Researcher: What is the target, and where does the binder sit?

Modeller: It is an HNH domain-containing protein from Methanocorpusculum. The site is mostly loops, with some strand and helix residues, and the binder is a 119-residue nanobody. All structures and binding effects here are computed, not measured.

Researcher: The target sequence is: MVFTEDVVKNAFDRVNGYCQVCGKKLVYANRGSVQGRGGWDARHIKPVIEGGKDEVRNCMIVCMGCFDKPAPVRSENPPPARPEGLHFGERRK

The starting nanobody is: QLQLVESGGGLVQPGGSLRLSCEASGFILSGYTGGWYRQAPGKQRELVAFITRTDFTNYADSVKGRFTISRDNAKNTVYLQMNSLRPEDTAIYYCAAHWIIGGSVEAYWGKGTPVTVSS

This is the structural model for those sequences.
Amino acid sequence: MVFTEDVVKNAFDRVNGYCQVCGKKLVYANRGSVQGRGGWDARHIKPVIEGGKDEVRNCMIVCMGCFDKPAPVRSENPPPARPEGLHFGERRK
Amino acid sequence: QLQLVESGGGLVQPGGSLRLSCEASGFILSGYTGGWYRQAPGKQRELVAFITRTDFTNYADSVKGRFTISRDNAKNTVYLQMNSLRPEDTAIYYCAAHWIIGGSVEAYWGKGTPVTVSS
């Protein structure tokens, strides 16, 4: 699943070329580059399989280093058991 | 329940100020990039500002110098201070929290708070 170049360019410009996770300055030409300075990629905010569209508003710009960071969910207040009807099969309590 | 709840919107005259608040429940907001988006009638929702876990902030060009995003982690809340408001700032303002887990985005959205700037 891919964004068009126009959508990605617009999203990149809307964040002024900064990573939305850590604020690192990015280099537009280095999309997908692991070794290049300011490498980055785009991700759907709402996944395509859940109806997410190829639109600027659904595009998050993230430096390559932030894809490897651990989840922030080290809180002592974990999310509730869960959203409705997913693979876990447990909705009722 | 995992929720983001916005407040502080309303009707204000041009040149006025408003402070929007967004409180999270069910998760720790400071673990995410916090953000404010807005949607004017007939337009697509657009990013206004974001604040990272390390307090790096970024703003859309149209609001730079007038709006300030901030966070109070003890209150699990993200703010948007809006100064020198103009009629074109009229929109529904949405709070958001985003992160990347395993290459995929985890996202939460508020229901929005309306802001009207009119003389």

Numbering runs sequentially along each chain, without an antibody scheme. Each round compares one binder mutation with the parent sequence, the best design so far. What is N58Y, in CDR2, likely to do to binding?

Modeller: Likely diminish it greatly. N58 hydrogen bonds to target N16 and the backbone of target V15, while the tyrosine variant has no reliable placement. A long aromatic side chain probably cannot reproduce the small amide's bonding geometry.

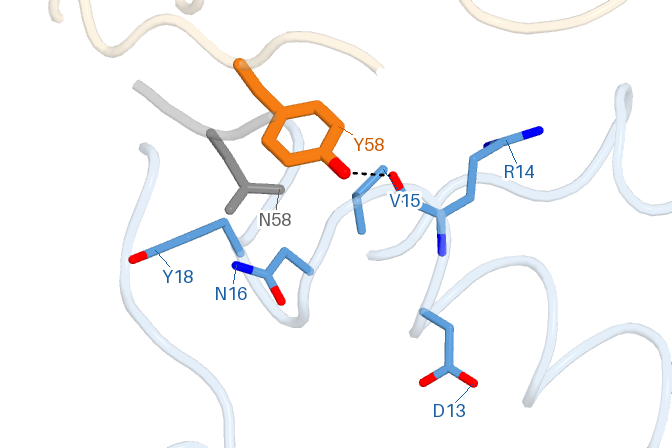
N58Y near target V15 and N16, with the old side chain gray, the new one orange and target residues blue. Here and below, any dashes link polar atoms that lie close in one sampled model; the text follows the consensus of the predictions, so the two can differ.

Researcher: Would E106D, in CDR3, be worth keeping?

Modeller: No, predicted binding declines. Aspartate keeps the charge on a shorter side chain, yet the variant's position is uncertain. E106 has no stable contact with the target, so contacts don't explain the loss.

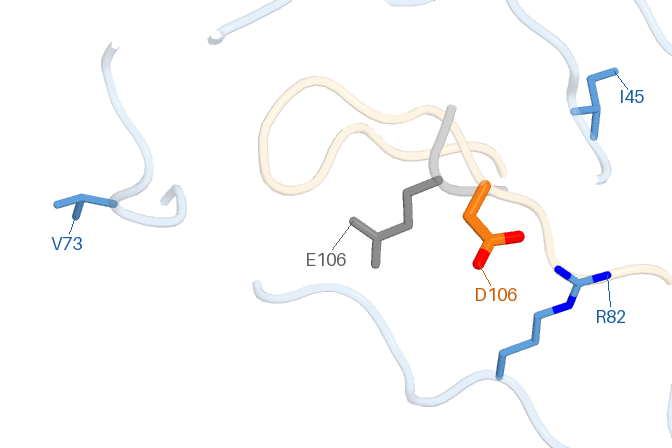
E106D with target I45, V73 and R82.

Researcher: Does F56T, in CDR2, lose or gain affinity relative to the parent sequence?

Modeller: It is predicted to lose a great deal. F56 rests against target Y18 and G23, and with threonine no convincing complex emerges. The broad ring presumably covers a surface that a small, branched side chain cannot.

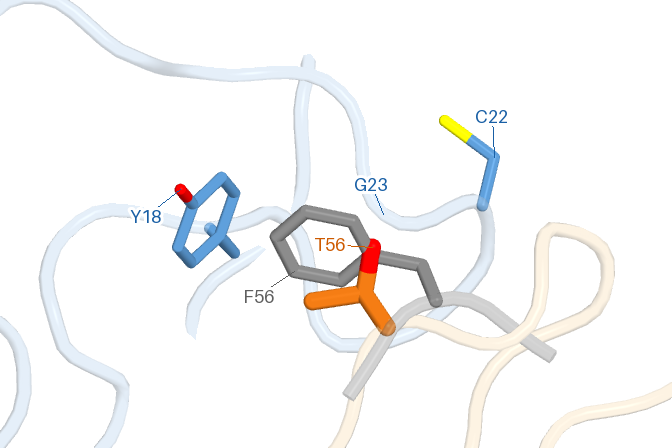
F56T with target Y18, C22 and G23.

Researcher: Does G31Y, in CDR1, strengthen binding?

Modeller: No, modelled binding gets weaker. G31 only grazes target P72, and the variant cannot be placed with confidence. Added bulk or lost flexibility may trouble the loop in this parent sequence, but the contacts don't settle it.

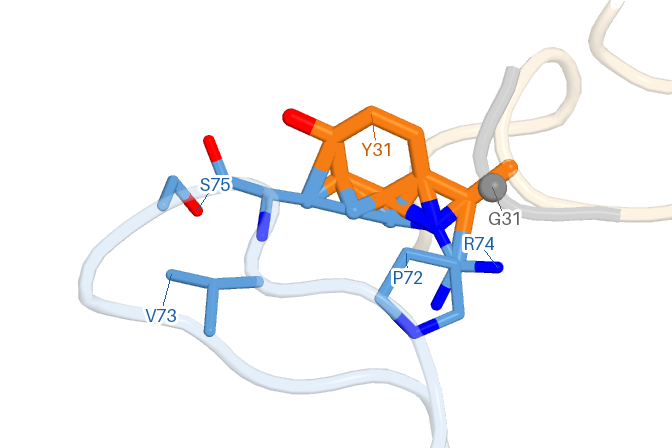
G31Y with target P72, V73 and R74.

Researcher: Summarise the binding consequence of F50H, in CDR2.

Modeller: Sharply reduced binding, by prediction. F50 lies against target V15, C19 and Q20, whereas the histidine variant has no dependable pose. A smaller, more polar ring probably makes a poor partner for the nonpolar valine.

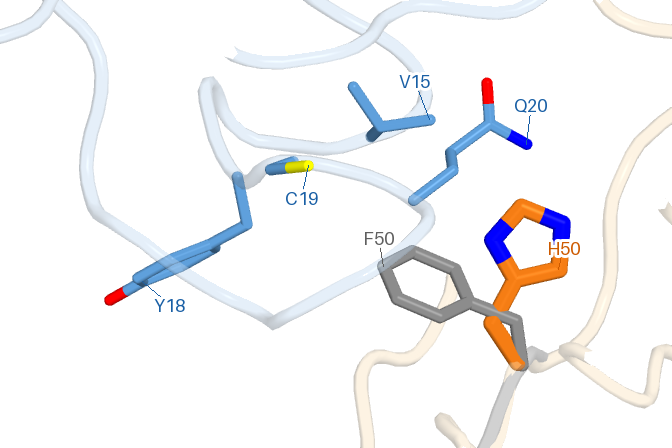
F50H with target V15, C19 and Q20.

Researcher: True or false: T33I, in CDR1, strengthens binding.

Modeller: False; computed binding gets weaker. T33 touches target Q20 and hydrogen bonds to its backbone. How the variant sits is unclear, but isoleucine keeps threonine's branching without its hydroxyl, which suggests that the hydrogen bond matters.

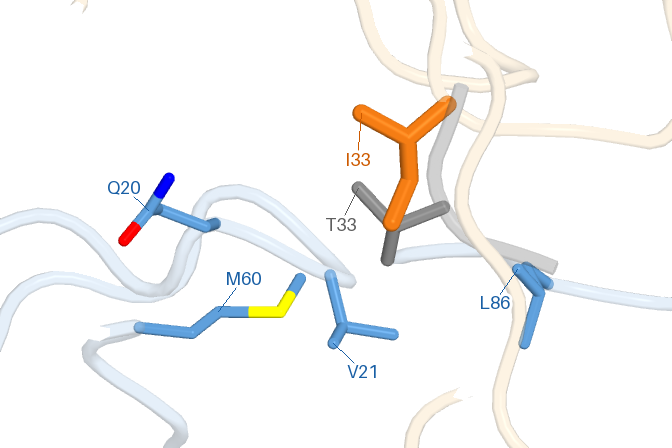
T33I with target Q20 and V21.

Researcher: What is I101Q, in CDR3, likely to do?

Modeller: Likely nothing. Glutamine meets target A71 as isoleucine does, so this contact seems not to require a hydrophobic side chain. Binder I28 also reaches target N77, without evident benefit. The starting design remains the parent sequence.

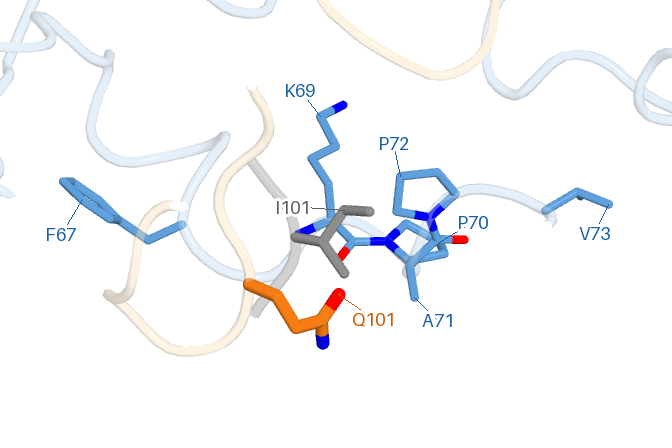
I101Q with target P70, A71 and P72.

Researcher: If R53Y were adopted in CDR2, would it be worth keeping?

Modeller: Yes, predicted binding improves, and it joins the parent sequence. R53 only brushes target V21 and P72, whereas tyrosine settles against target V21 and C22. A ring plausibly suits that nonpolar patch better than a flexible, charged chain. Elsewhere, binder T54 gains a hydrogen bond to the backbone of target C22, and binder Q44 meets target R57.

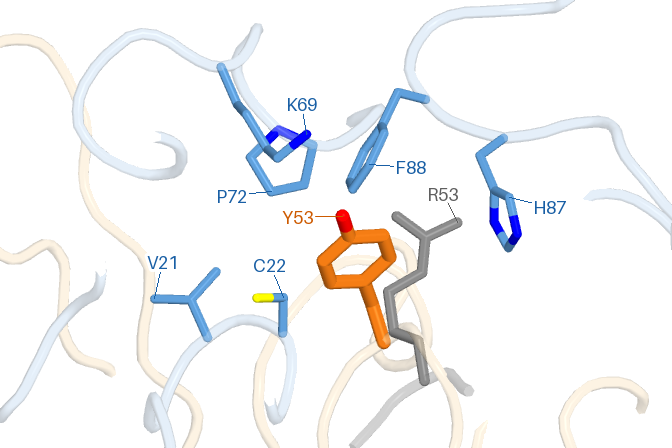
R53Y with target V21, C22 and P72.

Researcher: Tell me whether F56N loses or gains affinity against that parent sequence.

Modeller: It loses heavily in predicted affinity. The ring that covers target Y18 and G23 is gone, and no trustworthy arrangement takes its place. Asparagine and threonine fare alike, pointing to a need for a large nonpolar face.

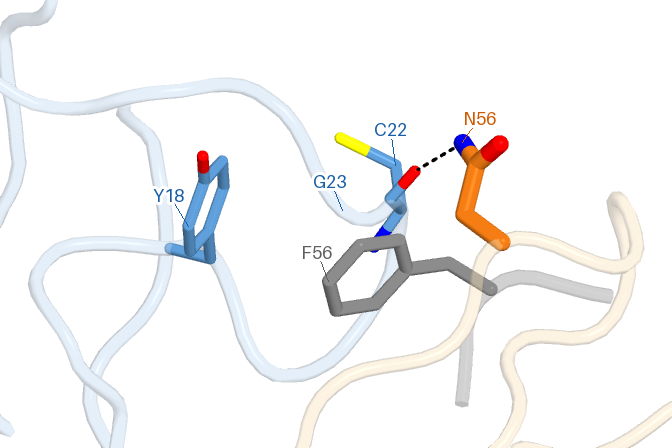
F56N with target Y18, C22 and G23.

Researcher: Does I100Q, in CDR3, strengthen binding?

Modeller: No, binding is expected to be far weaker. I100 nestles against target V62 and F67, both hydrophobic. The variant's placement is unresolved, but burying an amide there would probably cost its hydrogen bonds to water with little in return.

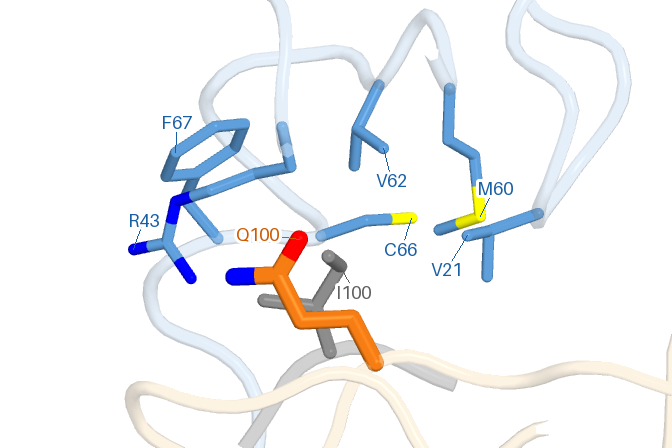
I100Q with target V62 and F67.

Researcher: Sum up the effect of T52K, in CDR2.

Modeller: Greatly reduced binding in the model. T52 fits against target V21 and C22, and the lysine variant finds no clear fit. Its length and charge are probably hard to accommodate so close to that loop.

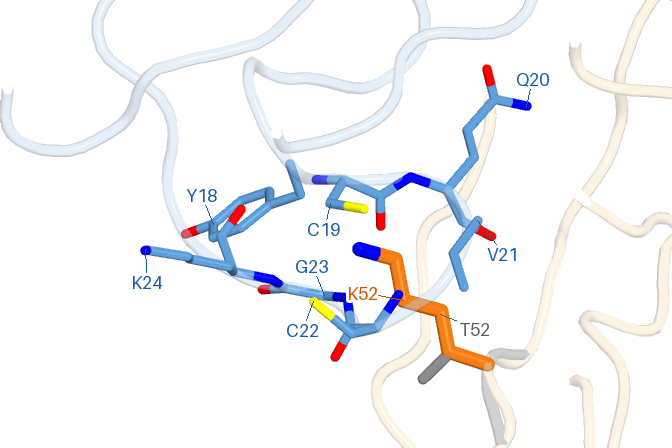
T52K with target V21, C22 and G23.

Researcher: True or false: H98L, in CDR3, strengthens binding.

Modeller: True, computed binding improves, and the mutation is carried forward. In the parent sequence H98 contacts target M60, while leucine reaches both target I45 and M60. Binder I100 also gains contact with that methionine. An aliphatic side chain seems a better match for this hydrophobic pair than a polar ring.

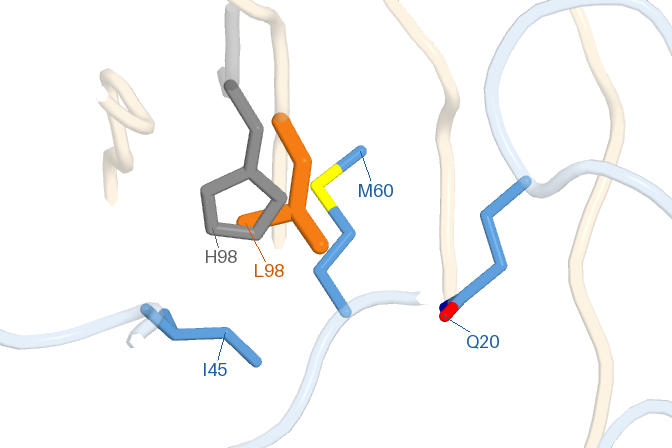
H98L with target I45 and M60.

Researcher: What is V105A, in CDR3, likely to do to binding?

Modeller: Likely very little, so valine stays. V105 lies along target R43, H44, I45 and M60, which alanine only skims. That packing apparently contributes less than its extent suggests.

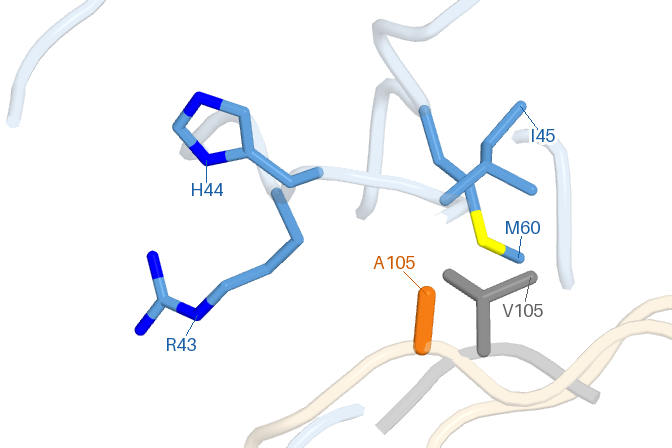
V105A with target R43, H44, I45 and M60.

Researcher: Would F50Y be worth adopting?

Modeller: No, predicted binding declines steeply. F50 now contacts target V15 and Q20, and the tyrosine variant cannot be positioned reliably. Only a hydroxyl is added, so together with histidine this suggests a snug site that tolerates polar groups poorly.

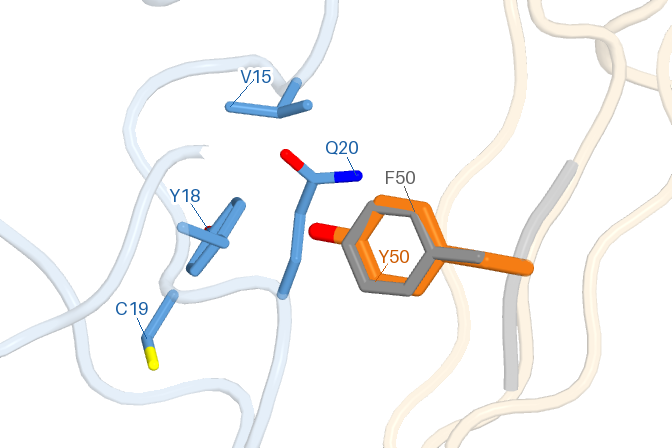
F50Y with target V15 and Q20.

Researcher: Does W99R, in CDR3, lose or gain affinity?

Modeller: It gains predicted affinity and enters the parent sequence. W99 presses against target V21, K69 and P72 and hydrogen bonds to the backbone of target P70, while arginine merely grazes target A71 and R74.

The whole binder shifts, however. Its framework residue E46 forms a salt bridge with target R14, and its I28 meets target P78. Binder Y32, Y53 and I100 lose contact with target P72, K69 and M60, respectively. Arginine's own contacts don't explain the gain, which may come from the new orientation.

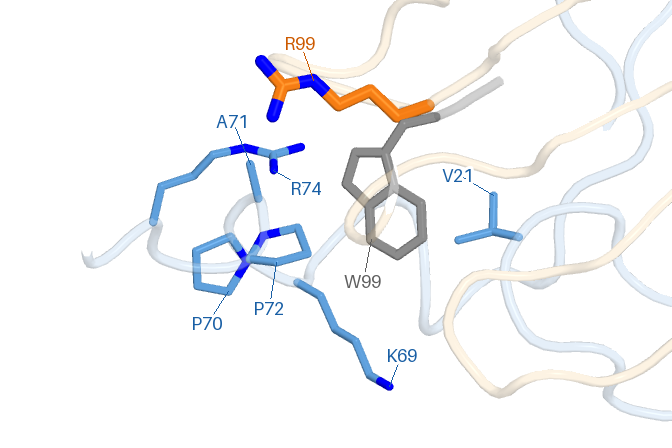
W99R with target V21, K69, P70, A71, P72 and R74.

Researcher: Does T33Q strengthen binding?

Modeller: No, modelled binding weakens. Glutamine still touches target Q20 but loses the hydrogen bond to its backbone. The binder also moves, taking its I28 away from target P78. Alongside the isoleucine result, this suggests the position needs a hydrogen bonding group at threonine's short reach.

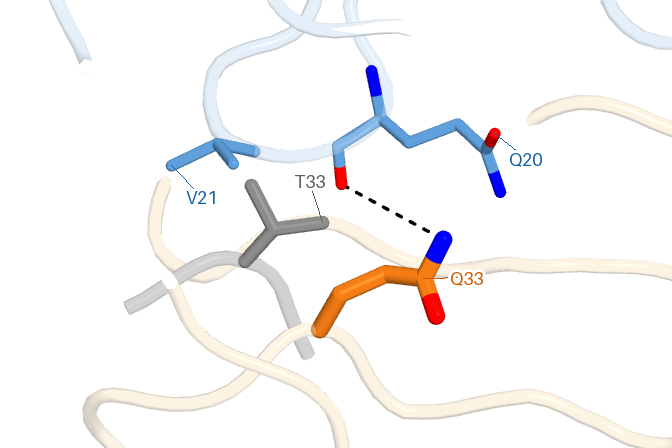
T33Q with target Q20 and V21.

Researcher: Summarise the consequence of L29Y, in CDR1.

Modeller: Essentially unaltered binding, as predicted, and leucine stays. Neither side chain makes lasting contact with the target, so the ring presumably has nothing to add.

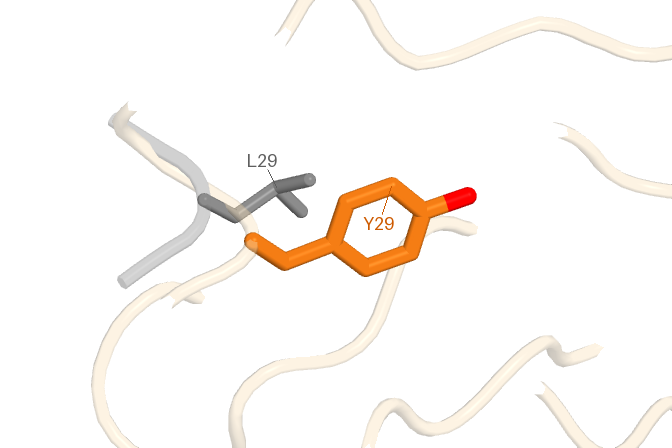
L29Y, with no target residue close enough to be drawn.

Researcher: True or false: G31Y strengthens binding in the current parent sequence.

Modeller: False; predicted binding is essentially unchanged, and glycine stays. G31 lightly brushes target P72, while tyrosine leans on target P79. The binder shifts and its I28 loses target P78, so gain and loss may cancel. The same mutation is unfavorable in the earlier round, which suggests that its effect depends on the surrounding sequence.

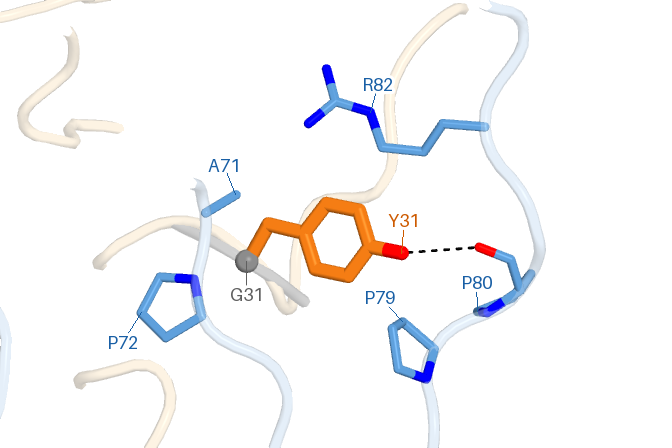
G31Y with target P72 and P79.

Researcher: Which design ranks best overall?

Modeller: The one carrying R53Y/H98L/W99R. Its predicted binding is far better than the starting design's, with moderate confidence in the modelled interface. Its sequence is: QLQLVESGGGLVQPGGSLRLSCEASGFILSGYTGGWYRQAPGKQRELVAFITYTDFTNYADSVKGRFTISRDNAKNTVYLQMNSLRPEDTAIYYCAALRIIGGSVEAYWGKGTPVTVSS

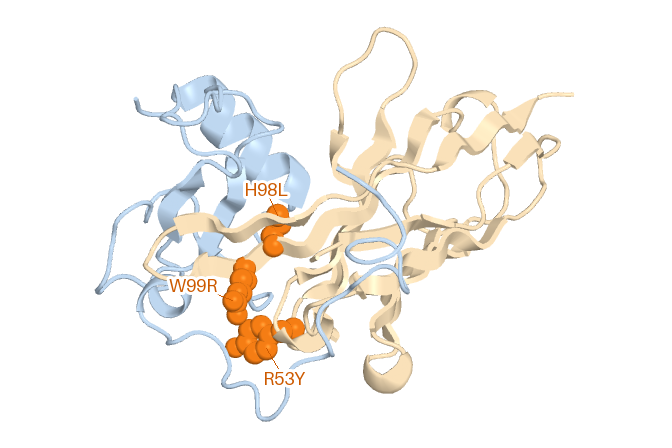
The whole final complex, with the target pale blue, the binder pale orange and the R53Y/H98L/W99R side chains as orange spheres.

Researcher: What does this target want from a binder?

Modeller: The predictions favor a close fit to the target stretch from V15 to G23, supplied mostly by CDR2. That means phenylalanine at binder positions 50 and 56, a compact threonine at 52 and tyrosine at 53. Short polar side chains provide the hydrogen bonds: binder N58 to target V15 and N16, binder T33 to target Q20, and binder T54 to target C22.

In CDR3, they favor aliphatic side chains, with L98 against target I45 and M60, and I100 against target V62 and F67. Arginine is preferred to tryptophan at 99, possibly because of an orientation that pairs binder E46 with target R14. Binder positions 29, 101 and 105 tolerate the mutations tried, without benefit.

The predictions argue against more polar side chains at binder positions 50, 56 and 100, lysine at 52, tyrosine at 58, and giving up the hydroxyl at 33. They also disfavor shortening binder E106, for unclear reasons, and offer no support for tyrosine at 31. Overall, they favor matching each side chain's size and polarity to its patch of the target over simply adding contacts.